Client: My target is a bacterial PilZ domain-containing protein: MRQLVIDELSPMERDNIDSYLKRTLKPGPVIGLYWLPLPPDLLSPIQHEHRQCSPFHIGIEVERDQVRFEFLVRSTGKLHCPCTAYATPRQRQFIIDYIDRMLEEEHIRA

My starting minibinder is: SSEEEREVFRLLDELLERIKNGELTEEEALKETDELAKVLVKYRMSEKVVKEVLSALARAFIIYYDYNMEEINEFFKYHHSLIMEAINN

Folding the sequences together gives this model.
């Protein structure tokens, strides 16, 4: 699974998701872009060896009528680092659990 | 004006399409970003418009040039600062 898209959002649902992401994640300067950090305990062996690339994140994009959760786990910086990889099964479950909490707390039926 | 704003978004859409189609290297896309920044300054676009334009470009750089969080934050802060200082002076 490369990404999860929650689409067909009403303007209110989109705004509620955006608010949830702002409350639960550290906001960056880019409109509609958030970074979900992975707990260190869930890092893959290569990611654990590359502590200088920490923290590891996935990108979340909020658009007009959808939100996209990326399953590519990225280092904080350094293009071309071999520790950037698609989520392991445990990392994927962590991301899905975050999404489920978000949808439940914002009362979104997706 | 609304005509100038429409022209800005037309130029943005053109640049984004060229990036998407693989027509520009990262270096060329950065140069085109600088040219669009000059247009934003020339038209004295609002901070809202500047942020929207830079955010769209930032997202494209993630997808097509593999920028990560640190590179994107630096990209946004650098251009936003330069543009807003030029507009406000």
């Amino acid at each position: 699974m490369r990404q999860l898209v929650i689409d067909e959002l009403s303007p209110m649902e989109r705004d509620n998701i955006d608010s949830y992401l702002k409350r639960t994640l550290k906001p960056g300067p880019v409109i509609g872009l958030y970074w979900l950090p992975l707990p260190p305990d869930l890092l893959s062996p290569i990611q654990h060896e590359h502590r200088q690339c920490s923290p590891f994140h996935i990108g979340i994009e909020v658009e007009r009528d959808q939100v996209r959760f990326e399953f590519l786990v990225r280092s904080t910086g350094k293009l071309h680092c071999p520790c950037t990889a698609y989520a392991t099964p445990r990392q994927r479950q962590f991301i899905i659990d975050y999404i489920d909490r978000m949808l439940e707390e914002e009362h979104i039926r997706a | 004006s609304s005509e100038e704003e429409r022209e800005v978004f037309r130029l943005l859409d053109e640049l984004l399409e060229r990036i998407k189609n693989g027509e520009l290297t990262e270096e060329e896309a950065l140069k085109e970003t600088d040219e669009l920044a000059k247009v934003l300054v020339k038209y004295r676009m609002s901070e809202k418009v500047v942020k929207e334009v830079l955010s769209a470009l930032a997202r494209a750089f993630i997808i097509y040039y593999d920028y990560n969080m640190e590179e994107i934050n630096e990209f946004f802060k650098y251009h936003h600062s330069l543009i807003m200082e030029a507009i406000n002076n």

Where do they meet?

Consultant: Every structure and outcome here is computed, and none is measured. Binder helix 3 lies against target Val30, Ile31 and the strand residues Leu33, Trp35 and Glu61. The following loop and helix 4 meet target Pro29, Trp35, His57 and the Arg74–Leu79 loop.

Client: Tell me plainly whether editing the binder with p.Glu70Lys and p.Phe76Tyr helps or harms binding.

Consultant: It harms predicted binding greatly. Binder Glu70 originally shares a backbone hydrogen bond with target Thr76, and binder Phe76 rests on target Pro29 and Val30. The variant has no reliable placement, so contacts cannot explain why.

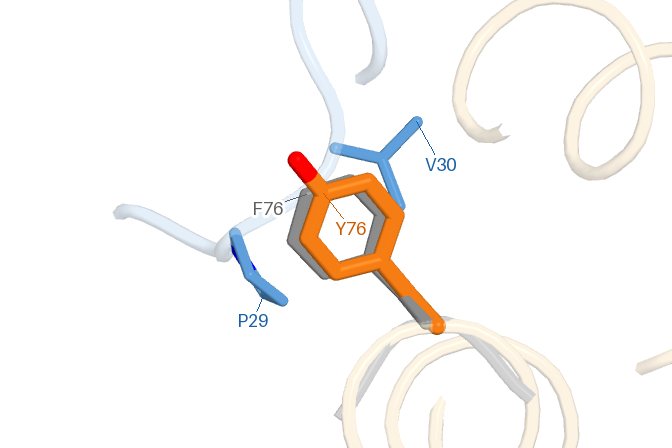
The p.Phe76Tyr edit, with the old side chain gray, the new orange, and target Pro29 and Val30 blue. Each close-up shows one of several predicted models, with close polar atoms joined by dashes; the text goes by what most predictions agree on, which may be fewer bonds.

Client: With p.Glu52Leu and p.Phe76Leu, binding stays about equal. True or false?

Consultant: False; it is predicted to be far worse. Binder Glu52 only grazes target Ile31, so losing the aromatic ring over target Pro29 and Val30 may matter more, but the new arrangement is uncertain.

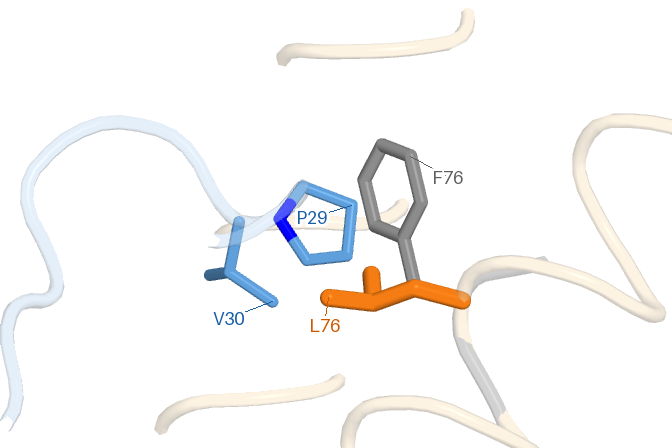
The p.Phe76Leu edit, overlaid on the earlier pose, by target Pro29 and Val30.

Client: Are p.Asn68Thr and p.Glu70Arg likely to make the binder stickier?

Consultant: No, the prediction is much less sticky, with no dependable pose. Binder Asn68 hydrogen-bonds to target Arg74 and Ser75. Threonine may miss those bonds, and the added arginine may suit this positively charged loop poorly.

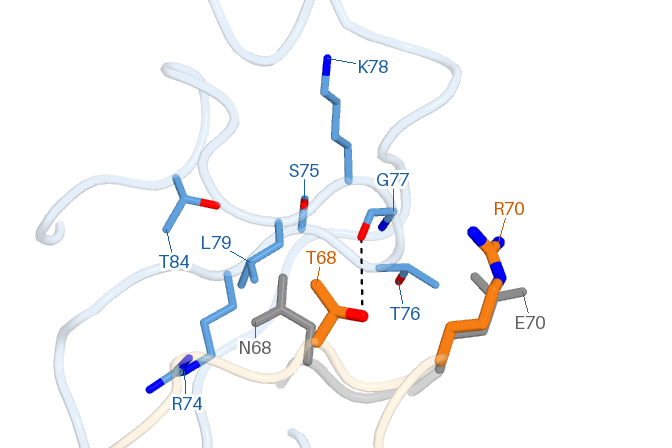
The p.Asn68Thr and p.Glu70Arg edits along target Arg74–Leu79.

Client: Do p.Asp66Val and p.Met69Tyr help or harm?

Consultant: They harm predicted binding. Binder Asp66 skims target Arg74 and Leu79, while binder Met69 nestles against target Trp35, His57 and Thr76. A rigid ring may fit worse than flexible methionine, though the variant's placement is unresolved.

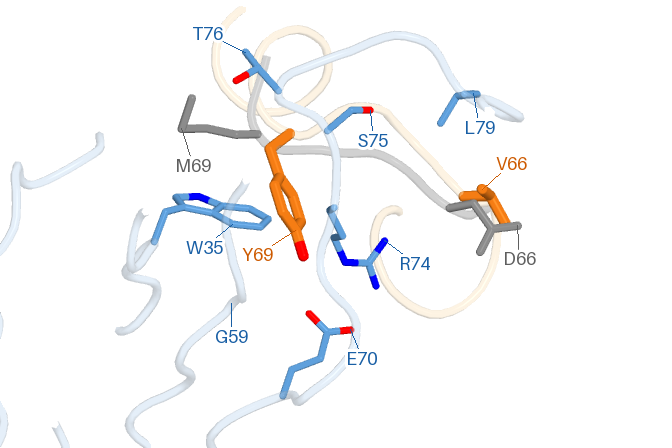
The p.Met69Tyr and p.Asp66Val edits, overlaid on the earlier pose, near target Trp35, Arg74 and Thr76.

Client: I claim p.Ile62Pro with p.Phe76Val leaves binding about equal. True?

Consultant: False; computed binding is far worse, without a credible pose. Binder Ile62 covers target Leu33 and Trp35. Proline may distort helix 3, and valine offers target Pro29 and Val30 less surface than phenylalanine.

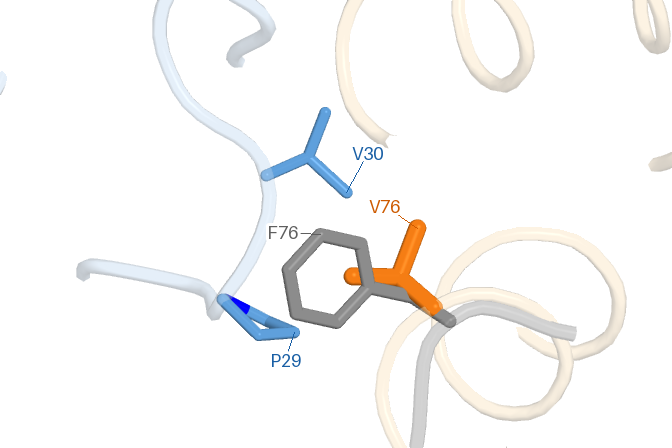
The p.Phe76Val edit beside target Pro29 and Val30.

Client: Should p.Ile62Trp and p.Glu71Ser make it stickier?

Consultant: Yes, much stickier by prediction, and this becomes the current lead. Binder Trp62 keeps target Leu33 and Trp35, reaches target Gly59, Glu61 and Arg68, and hydrogen-bonds to target Glu70. Binder Ser71 gives up glutamate's bond to the target Lys78 backbone and only brushes target Leu79. The broad indole plausibly suits these strands, but either edit could contribute.

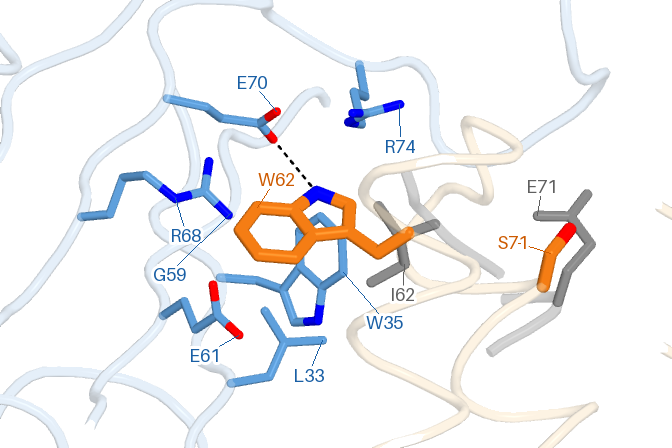
The p.Ile62Trp and p.Glu71Ser edits with target Leu33, Trp35, Glu61 and Glu70.

Client: Plainly, do p.Lys51Trp and p.Phe76Met help or harm?

Consultant: They harm modelled binding. Binder Trp51 contacts target Ile31, which lysine hardly reached, and bonds to the target Pro29 backbone. Binder Met76 retains target Pro29 and Val30. The contacts leave this decline unexplained.

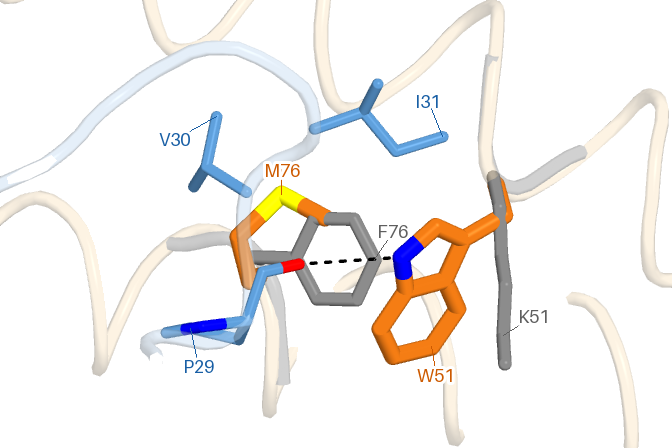
The p.Phe76Met and p.Lys51Trp edits around target Pro29, Val30 and Ile31.

Client: With p.Trp62Val and p.Phe76Tyr, binding roughly matches the current lead. True or false?

Consultant: True, as predicted, so neither edit is kept. Binder Val62 retains only target Trp35 of the ring's partners, but the backbones of binder Val62 and Tyr67 now bond to target Arg74, perhaps compensating. Binder Tyr76 still covers target Pro29 and Val30.

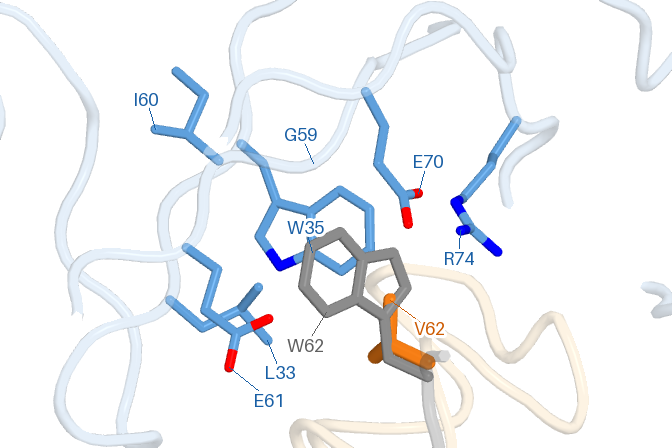
The p.Trp62Val edit near target Leu33, Trp35 and Arg74.

Client: Would p.Met69Glu and p.Asn73Glu make it stickier?

Consultant: No, expect it to be far less sticky. Binder Glu69 keeps target Trp35 and His57, even bonding to the histidine, and binder Glu73 stays on target Pro29. However, binder Trp62 loses its bond to target Glu70. Placing charges against largely nonpolar surfaces may be costly.

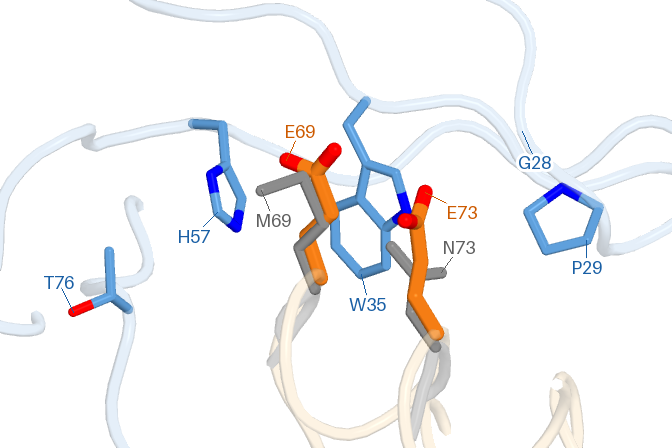
The p.Met69Glu and p.Asn73Glu edits with target Pro29, Trp35 and His57.

Client: Does the trial of p.Glu4Lys and p.Phe76Tyr help or harm?

Consultant: Neither, really; predicted binding is similar and the current lead stays. Binder position 4 has no lasting target contact either way. Tyrosine preserves phenylalanine's contacts with target Pro29 and Val30, suggesting either ring serves.

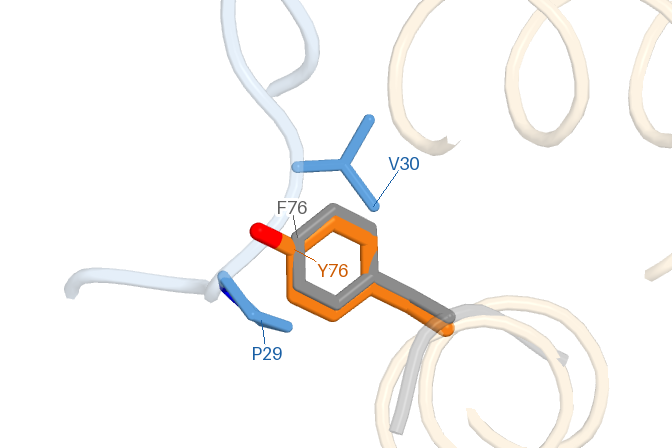
The p.Phe76Tyr edit against target Pro29 and Val30.

Client: True or false: p.Trp62Gln with p.Glu70Thr binds about equally?

Consultant: False; it is modelled as far worse, with no trustworthy placement. Polar glutamine may cover target Leu33 and Trp35 poorly, although replacing binder Glu70 beside target Thr76 could also matter.

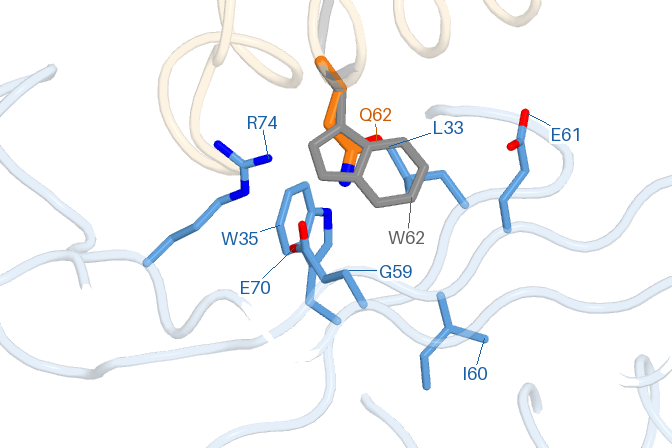
The p.Trp62Gln edit, overlaid on the earlier pose, near target Leu33, Trp35 and Glu70.

Client: Are p.Arg59Val and p.Asn68Tyr likely to add stickiness?

Consultant: No, predicted binding falls sharply and the pose is uncertain. Binder Arg59 forms a salt bridge with target Glu61, and binder Asn68 bonds to the backbone of target Ser75, Thr76 and Gly77. Valine cannot make that bridge, and tyrosine may crowd the loop.

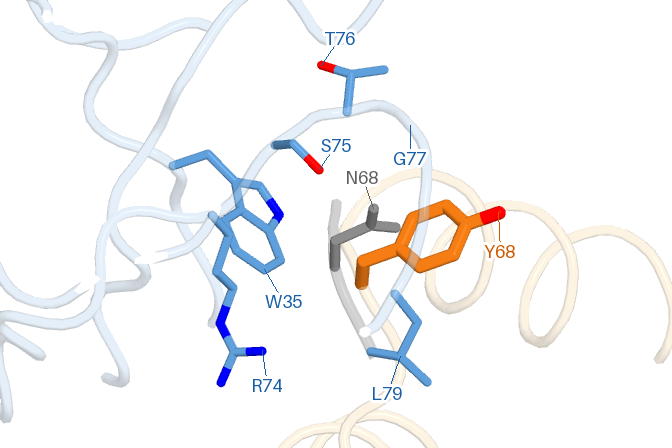
The p.Asn68Tyr edit beside target Arg74, Ser75, Thr76 and Gly77.

Client: Do p.Arg59Met and p.Glu70Asn help or harm?

Consultant: They harm computed binding. Binder Met59 still touches target Leu33 and Glu61 but loses the salt bridge and a bond to the target Ile31 backbone. Those losses may outweigh binder Asn70's new bond to the target Thr76 backbone.

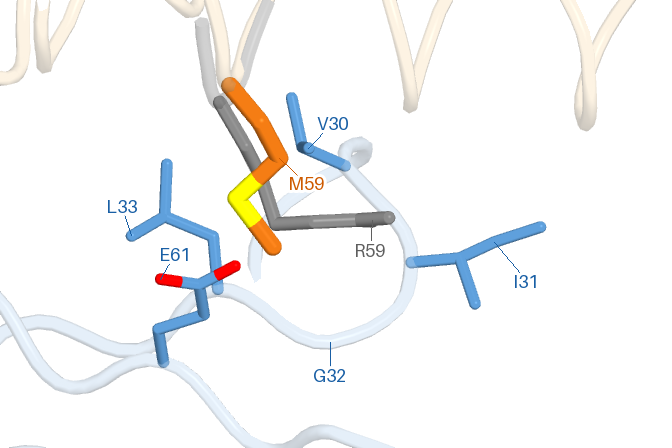
The p.Arg59Met edit with target Ile31, Leu33 and Glu61.

Client: I claim p.Ser55Tyr with p.Trp62Gln matches the current lead. True?

Consultant: False; predicted binding is far worse, with no settled pose. Little Ser55 of the binder sits against target Val30 and bonds to the target Ile31 backbone. Tyrosine may not fit, but the tryptophan is also gone, so the cause is unclear.

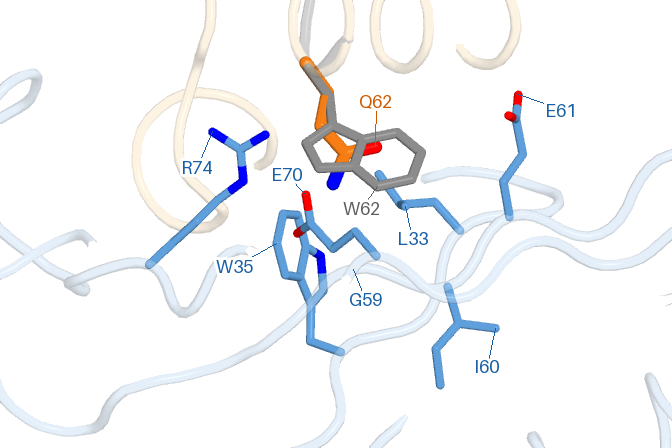
The p.Trp62Gln edit, overlaid on the earlier pose, by target Leu33, Trp35 and Glu61.

Client: Might p.Ile63Arg and p.Lys77Asn make it stickier?

Consultant: Yes, it is predicted to be stickier, and both edits join the current lead. Binder Ile63 leaned on target Arg68; arginine instead forms salt bridges with target Glu61 and Glu63, apparently outweighing repulsion from target Arg68. Binder position 77 only grazes target Pro29 either way, though this trial cannot separate the edits.

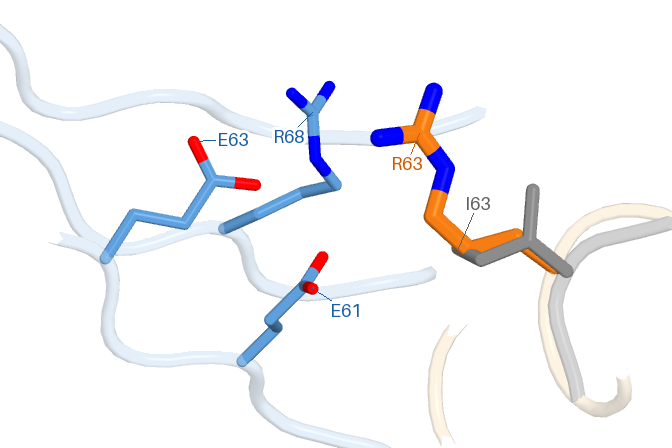
The p.Ile63Arg edit among target Glu61, Glu63 and Arg68.

Client: Tell me whether p.Asn68Arg and p.Asn77Lys help or harm.

Consultant: They harm predicted binding greatly. Binder Arg68 lies along target Gly77, Lys78 and Leu79, without asparagine's bonds to the target Ser75 and Gly77 backbone. Links to target Glu63, Glu70 and Arg74 also vanish, suggesting wider disruption. Binder Lys77 remains peripheral.

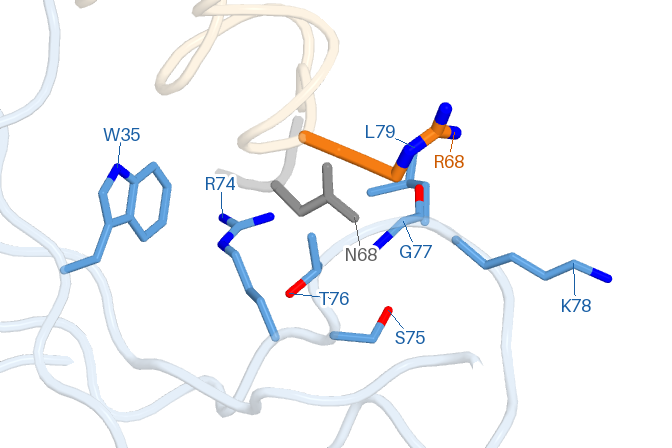
The p.Asn68Arg edit along target Arg74–Leu79.

Client: With p.Ala58Leu and p.Phe76Val, binding is about equal. True or false?

Consultant: False; it is computed to be far worse. Binder Leu58 keeps target Val30, but binder Val76 and Ile72 lose it, and binder Trp62 loses its bond to target Glu70. Leucine may crowd this patch while valine underfills it.

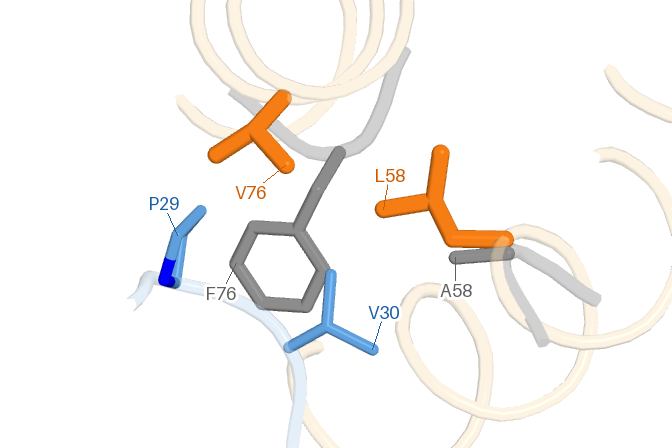
The p.Phe76Val and p.Ala58Leu edits by target Pro29 and Val30.

Client: Which design ranks best overall?

Consultant: The one carrying p.Ile62Trp, p.Ile63Arg, p.Glu71Ser and p.Lys77Asn, predicted to bind far better than the start: SSEEEREVFRLLDELLERIKNGELTEEEALKETDELAKVLVKYRMSEKVVKEVLSALARAFWRYYDYNMESINEFFNYHHSLIMEAINN

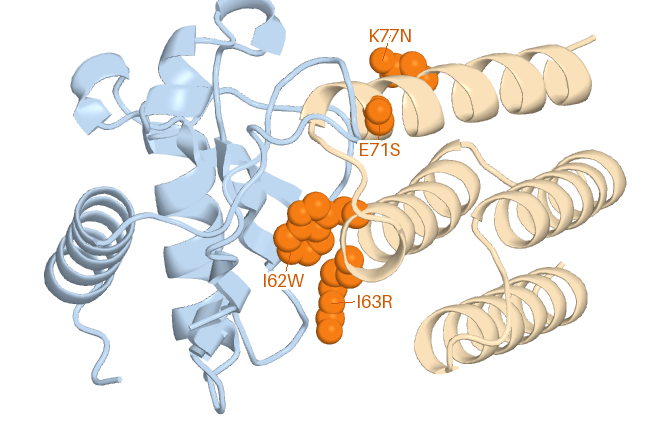
The final complex, with the target pale blue, the binder pale orange and side chains changed from the start as orange spheres.

Client: What does this target want from a binder?

Consultant: The predictions favor binder Arg59 and Arg63 facing the acidic patch of target Glu61 and Glu63, and a hydrophobic residue at binder position 62 over target Trp35. Tryptophan reaches furthest, although valine paired with binder Tyr76 ranks similarly. They also favor binder Asn68 for bonding to the target loop's backbone, flexible binder Met69 against target Trp35 and His57, and phenylalanine or tyrosine at binder position 76 over target Pro29 and Val30.

On the binder, they argue against bulk at 55, 58 and 68, proline or glutamine at 62, acids at 69 and 73, nonaromatic residues at 76, and replacing Glu70. Every trial pairs two edits, so these individual preferences remain inferences.